# Tuning a nanobody against a RelE/ParE family toxin

The target is a type II toxin-antitoxin system RelE/ParE family toxin from Labrys.

Target sequence: MTTRYEIFFRLNARSDLLSIYKHIAKAVAPKTAGSFVLGIEEFCRGLTQFPQRGIVRPGMRPGTRLAFYRRQVTISYFIDEENKRIVILEILGKGRDFEAALGIKNKNG

Starting nanobody, numbered sequentially along the chain: EVQLVESGGGVVQPGGSLRLSCVASRITLRNSWMAWYRQTPGNQRDWLATIFDPDTALYADSVKGRFTVSRDNAKNTVYLQMNSLRPEDTALYYCRDMLLGYWGQGTLVTVSS

Predicted starting complex, target first:
């Protein structure tokens, strides 16, 4: 049973990635921001190897799973079996969470 | 349907230059993170470069200083300028929309004496 999945970032997840990039680029540097979001994209692509490894919690829409990148970024997704896709729904974190993941002190708080 | 079409590949001598193009349809590249990859037979596609915005690009160490990615939003086109080409740069070159996951068909670059 070899199943190959593709990653699909839904519109909200793409907006989330753009927001993460812009935040880190302003707070640190554009190249640092680029490296961080490339890491998130690579992590998401890695879900295709073990799609069921994410956490399922009560109260979420059925089929929604959570995965955690660097303990600072929460990725919600579901597995679209009909189209063989892992659909990335949201990519959530706060600026302090991203700075902690990078080991960078926040000058304003 | 989004389509990415690479062009500009060809045969060039070591030390030469080529400029690859990737033209997109049904998507505006201004809002996209565009990447270049290459593939040799029997191997996985290797990441080469990503352009995030007009002034920000990241490169793999193997091509840093020799390759430059750029974009022309008016032409909906991304470029890969390849200088100081070496025989190990011989590969099929692909562009990719990183967030939507689309791939082009590839354009072949052969570097040989």

All structures and binding changes described here are computed predictions, not laboratory observations.

## 1. What does Asp53Trp + Thr56Tyr + Met98Lys do?

In the binder's CDR2 loop, Asp53 and Thr56 hydrogen-bond to target Tyr21, and Thr56 also touches target Pro30. Met98, in CDR3, lies against target Leu38 and Glu41.

Prediction: The candidate ranks far worse than the starting design, which remains the running best. The model cannot place it reliably, and no single mutation can be blamed.

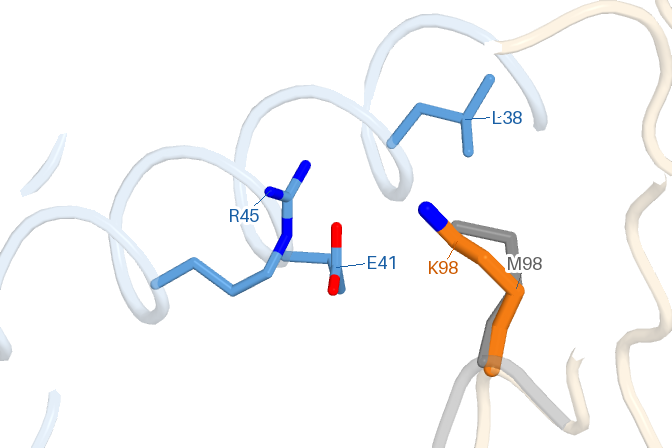
Met98Lys overlaid on the earlier pose near target Leu38, Glu41 and Arg45, with the old side chain gray, the new one orange and target residues blue. Each close-up shows one of several predicted models, with close polar atoms joined by dashes; a bond that most other predictions lack is treated as absent in the text.

## 2. How does Trp33Phe fare?

Trp33, in CDR1, rests on a hydrophobic patch formed by target Leu17, Leu18, Tyr21 and Val37.

Prediction: This candidate is superior by the score and becomes the running best. Phe33 keeps all those contacts except Leu17, which binder Leu99 picks up, while binder Arg96 loses its salt bridge to target Glu41. The smaller ring may let its neighbors settle more closely around the patch.

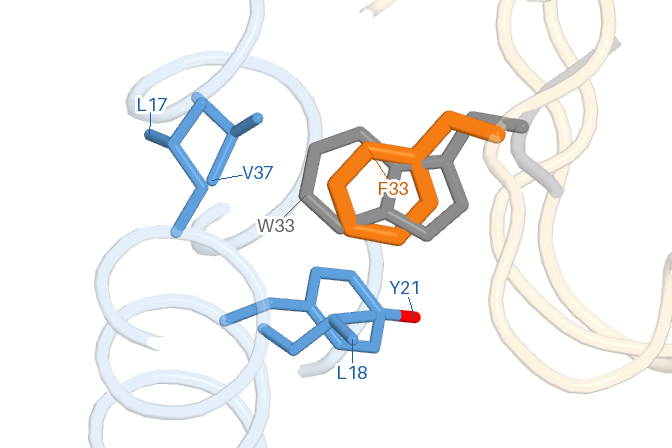
Trp33Phe beside target Leu17, Leu18, Tyr21 and Val37.

## 3. What comes of Leu58Phe + Met98Phe + Leu99Phe?

CDR2's Leu58 lies along target Lys31, Gly34, Ser35 and Leu38. In CDR3, Met98 touches target Val37, Leu38 and Glu41 and makes a backbone hydrogen bond to Arg45, while Leu99 meets target Phe9, Arg14 and Leu17.

Prediction: Predicted affinity is lower than for the running best. Phe58 and Phe99 keep their predecessors' partners, but Phe98 trades target Leu38 for Leu17 and loses the backbone bond. Three added rings may crowd the interface.

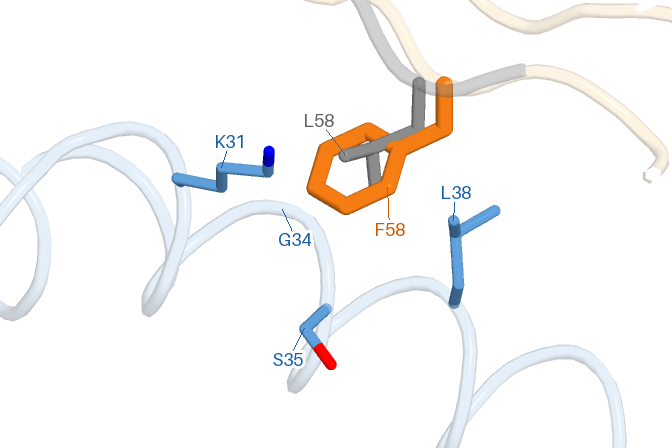
Leu58Phe beside target Lys31, Gly34, Ser35 and Leu38.

## 4. What about Asn31Tyr + Thr50Ile + Leu100Phe?

Asn31 in CDR1 grazes target Leu18, Thr50 in CDR2 sits against target Leu38, and Leu100 in CDR3 contacts target Arg14.

Prediction: The combination is much less likely to bind, by the model. Ile50 only skims target Leu38, and binder Leu58 loses both Ser35 and Leu38. Looser packing on this helix may outweigh the return of binder Arg96's salt bridge.

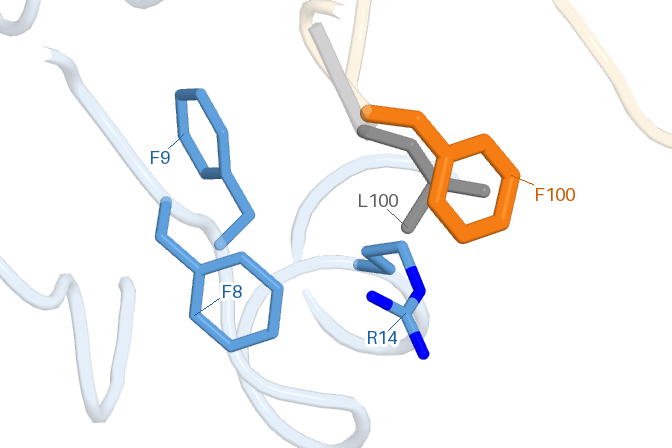
Leu100Phe with target Phe8, Phe9 and Arg14.

## 5. What does Ala57Leu do?

Ala57, in CDR2, makes only glancing contact with target Lys31.

Prediction: The mutation is predicted to be severely damaging. No reliable binding arrangement emerges, so contacts cannot explain the drop.

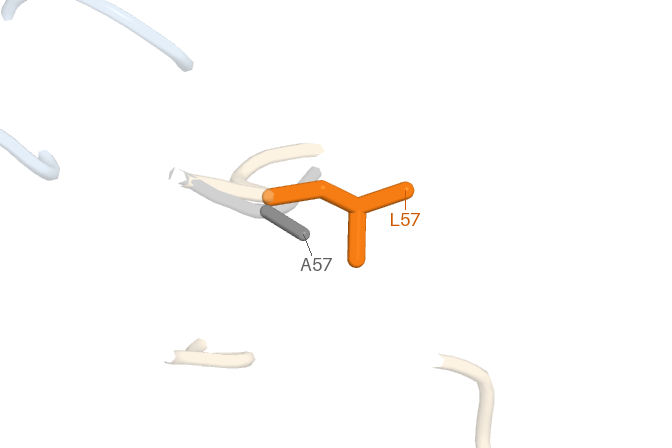
Ala57Leu overlaid on the earlier pose, with no target residue near enough to draw.

## 6. How does Phe52Ile fare?

The ring of Phe52, in CDR2, spans target Tyr21, Gly34, Val37 and Leu38.

Prediction: The candidate is far inferior by the score. Ile52 reaches only Tyr21 and Gly34, and nearby contacts shift, with binder Phe33 losing target Tyr21. Glycine leaves a hollow on a helix surface, and a broad ring probably covers that hollow and its rim better than a branched side chain.

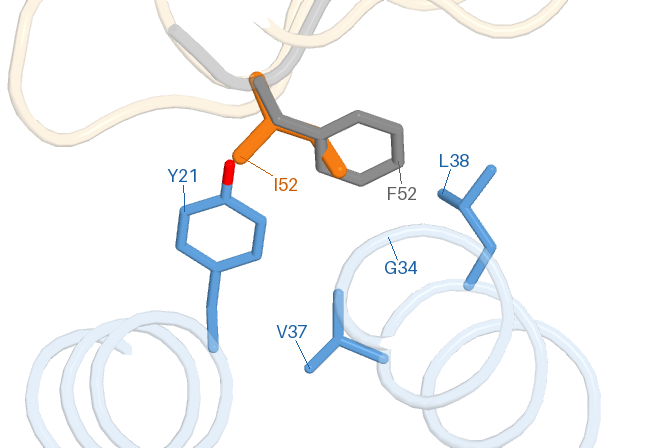
Phe52Ile facing target Tyr21, Gly34, Val37 and Leu38.

## 7. What comes of Met98Tyr?

Binder Met98 contacts target Val37, Leu38 and Glu41, with its backbone bonded to Arg45.

Prediction: Tyrosine ranks worse. It adds a hydrogen bond to Glu41 but gives up Val37 and the backbone bond. Phe98 also loses that bond, suggesting that a rigid ring here displaces the loop.

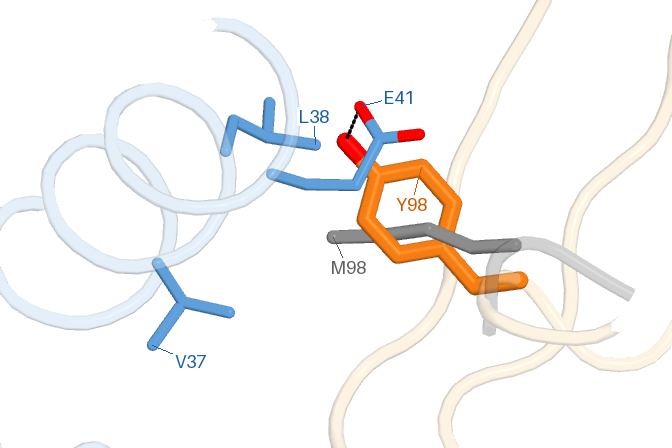
Met98Tyr beside target Val37, Leu38 and Glu41.

## 8. What about Gly101Glu?

Gly101, in CDR3, has no lasting contact with the target.

Prediction: The mutation is predicted to be advantageous, and it joins Phe33 in the running best. Glu101 forms a salt bridge with target Arg45, although binder Leu100 loosens from target Arg14. Placing a negative charge by a positive part of the target is the likely benefit.

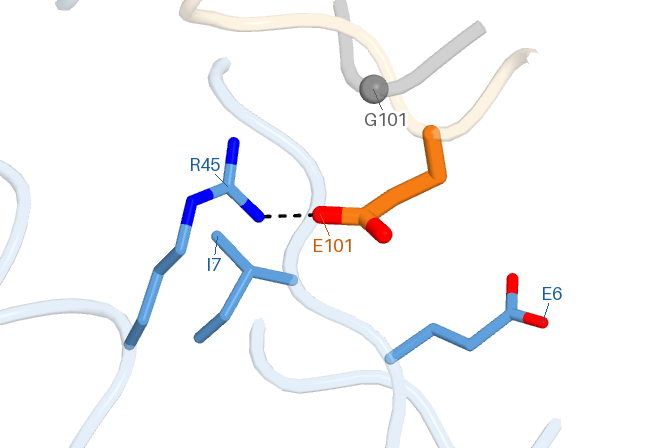
Gly101Glu with target Glu6, Ile7 and Arg45.

## 9. What does Met98Arg do?

In the new running best, Met98 leans on target Glu41 and retains its backbone bond to Arg45.

Prediction: Predicted affinity is about the same, so Met98 stays. Arg98 keeps those contacts, touches target Leu38 and forms salt bridges with Glu41 and Glu42. However, binder Trp47, Thr50 and Leu58 all lose their hold on Leu38, which may cancel the gain.

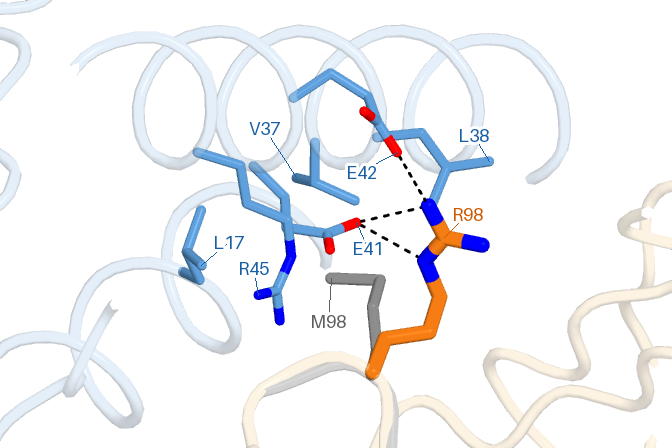
Met98Arg near target Leu38, Glu41, Glu42 and Arg45.

## 10. How does Ser32His + Phe33Ser + Leu100Glu fare?

In CDR1, Ser32 brushes target Arg14, while Phe33 presses against target Leu18, Tyr21 and Val37. CDR3's Leu100 lightly touches target Arg14 and Arg45.

Prediction: This candidate ranks far worse. It docks differently, with hydrogen bonds from His32 to target Asp16, Ser33 to target Glu90 and the Glu100 backbone to target Arg57. Losing the aromatic anchor could explain the move, though the three effects cannot be separated.

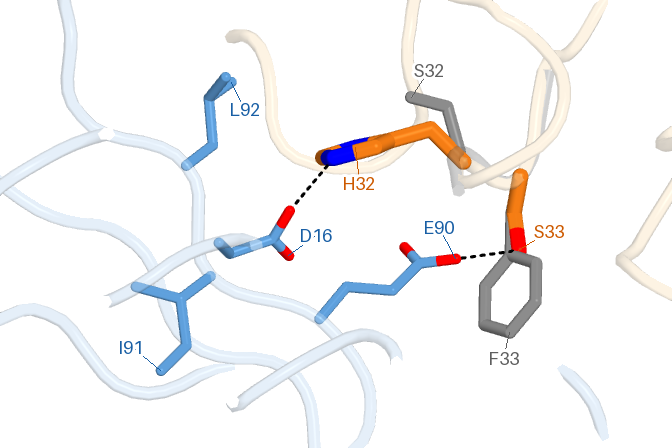
Phe33Ser and Ser32His near target Asp16, Glu90, Ile91 and Leu92, with the old binder overlaid on the new pose.

## 11. What comes of Ser32Ala?

Binder Ser32 sits at the interface's edge, just within reach of target Arg14.

Prediction: Alanine is predicted to be tolerated, ranking about level, and is not carried forward. It has no stable target contact, so the serine hydroxyl probably contributes little.

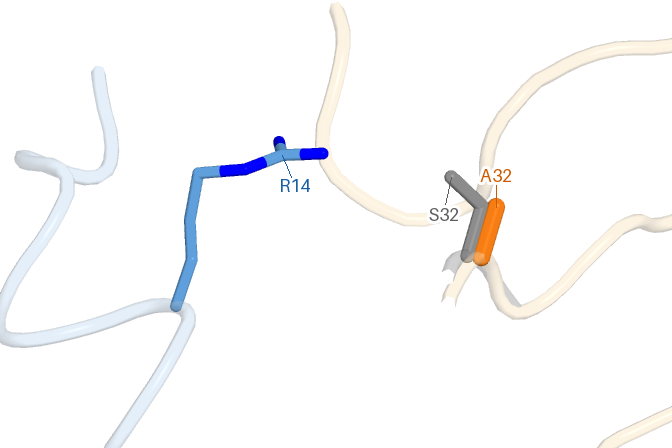
Ser32Ala beside target Arg14.

## 12. What about Leu58Tyr?

Binder Leu58 covers target Lys31, Gly34, Ser35 and Leu38 on one face of a helix.

Prediction: By the model, this candidate is far less likely to bind. Tyr58 misses Gly34, and binder Thr56 separates from target Lys31. The longer, rigid side chain may be unable to nestle against the helix as leucine does.

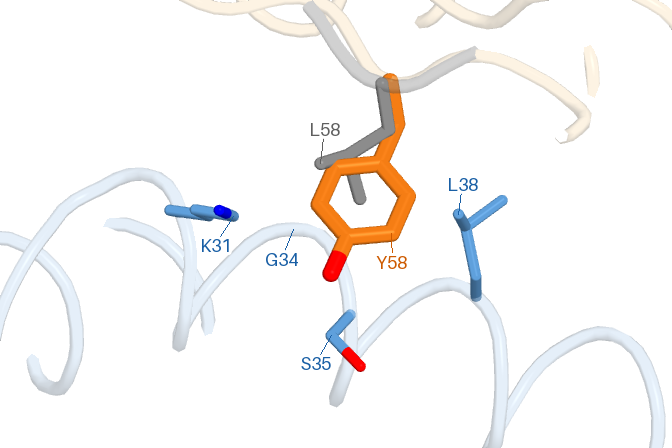
Leu58Tyr facing target Lys31, Gly34, Ser35 and Leu38.

## 13. What does Met98Val do?

Binder Met98 still touches target Glu41 and hydrogen-bonds through its backbone to Arg45.

Prediction: The ranking is essentially unchanged, and the running best stands. Val98 preserves both interactions. Binder Leu99 gains target Glu41, while some packing on target Val37 and Leu38 disappears. A long side chain seems unnecessary here.

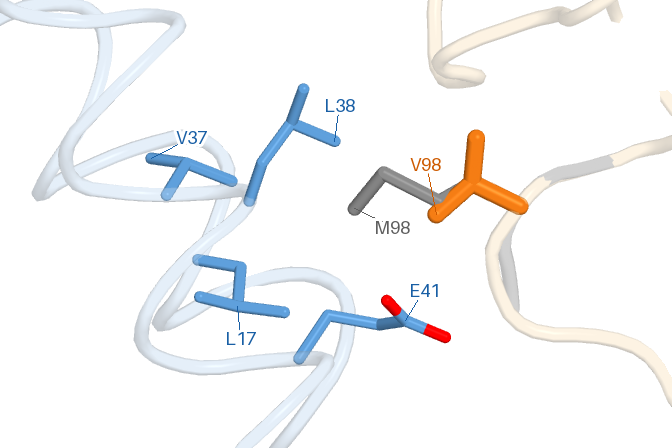
Met98Val with target Leu17, Val37, Leu38 and Glu41.

## 14. How does Met98Leu + Leu100Ser + Tyr102His fare?

All three sit in CDR3. Met98 engages target Glu41 and Arg45, Leu100 skims target Arg14 and Arg45, and Tyr102 has no persistent target partner.

Prediction: Predicted affinity is higher, and all three mutations enter the running best. Leu98 adds target Leu38, the backbones of Leu98 and Ser100 both bond to target Arg45, and His102 remains unengaged. Binder Leu99 gains contact with target Glu41 and a backbone bond to Arg14. The loop may be better seated, but no one mutation can take the credit.

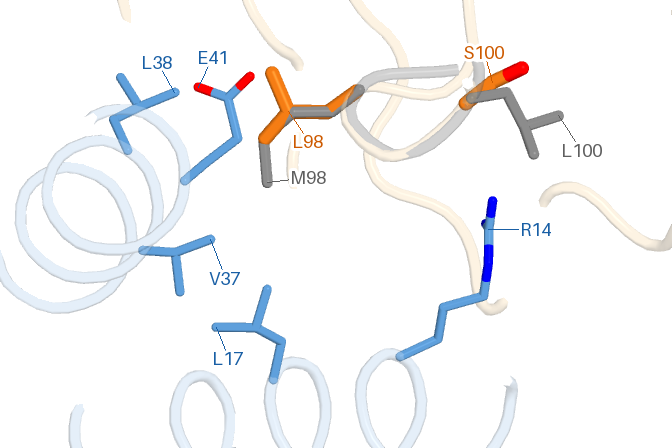
Met98Leu and Leu100Ser near target Arg14, Leu17, Val37, Leu38 and Glu41.

## 15. What comes of Asp53Arg + Leu58Val + Arg96His?

Binder Asp53 hydrogen-bonds to target Tyr21, and Leu58 follows the target helix from Lys31 to Leu38. CDR3's Arg96 sits near target Arg45, another positive charge.

Prediction: The candidate is greatly inferior by the score, and the model finds no dependable placement. Any relief of charge repulsion may be outweighed by disturbing CDR2, but there are no contacts to confirm this.

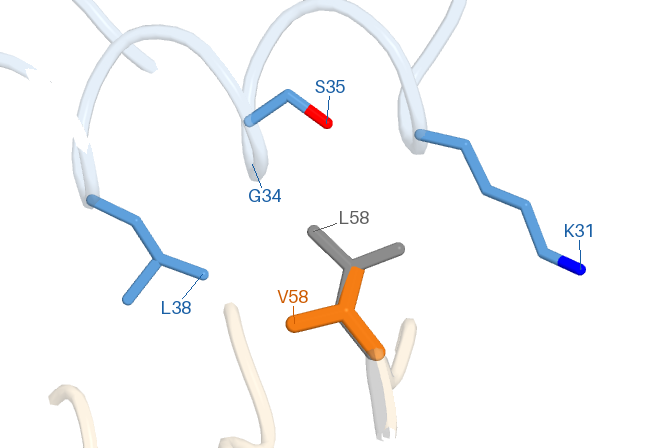
Leu58Val overlaid on the earlier pose beside target Lys31, Gly34, Ser35 and Leu38.

## 16. What about Phe52Leu?

Binder Phe52 continues to bridge target Tyr21, Gly34, Val37 and Leu38.

Prediction: Leucine ranks far worse. Like isoleucine, it loses Val37 and Leu38, and binder Leu99's backbone bond to target Arg14 also disappears. Hydrophobicity alone appears insufficient without the ring's reach.

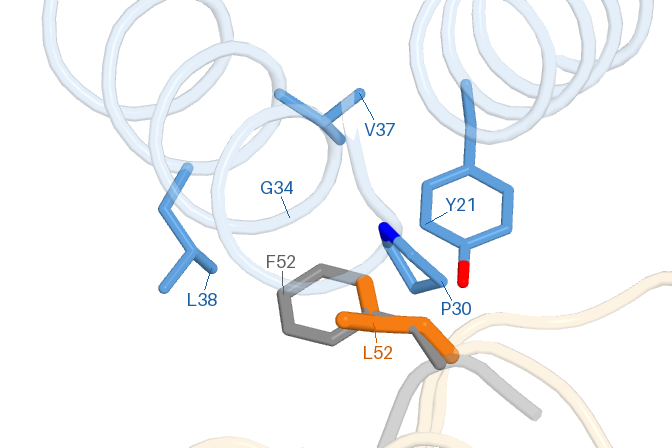
Phe52Leu with target Tyr21, Pro30, Gly34, Val37 and Leu38.

## What this target wants from a binder

The overall best is candidate 14, carrying Trp33Phe + Met98Leu + Leu100Ser + Gly101Glu + Tyr102His. It ranks far better than the start, and its interface is modelled with confidence.

Final sequence: EVQLVESGGGVVQPGGSLRLSCVASRITLRNSFMAWYRQTPGNQRDWLATIFDPDTALYADSVKGRFTVSRDNAKNTVYLQMNSLRPEDTALYYCRDLLSEHWGQGTLVTVSS

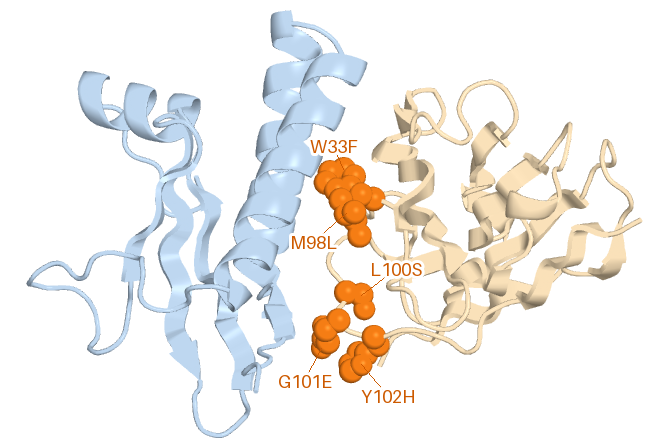
The final complex, with the target pale blue, the binder pale orange and side chains that differ from the start as orange spheres.

The predictions favor a closely fitted hydrophobic core. Binder Phe33 and Phe52 together cover target Leu17, Leu18, Tyr21, Gly34, Val37 and Leu38. Binder Leu58, Thr50 and framework Trp47 gather around that same Leu38, while Asp53 supplies a hydrogen bond to target Tyr21.

In CDR3, they favor a nonaromatic residue at 98, leucine at 99, and backbone hydrogen bonds to target Arg14 and Arg45. Glutamate at 101 is advantageous on its own, although its partner varies: it pairs first with target Arg45, then with Arg85 in the final design, where it also touches target Phe8.

The predictions argue against aliphatic replacements for Phe52, leucine at 57, and aromatic rings at 58 or 98. They also suggest that extra salt bridges offer little when they come at the cost of packing around target Leu38.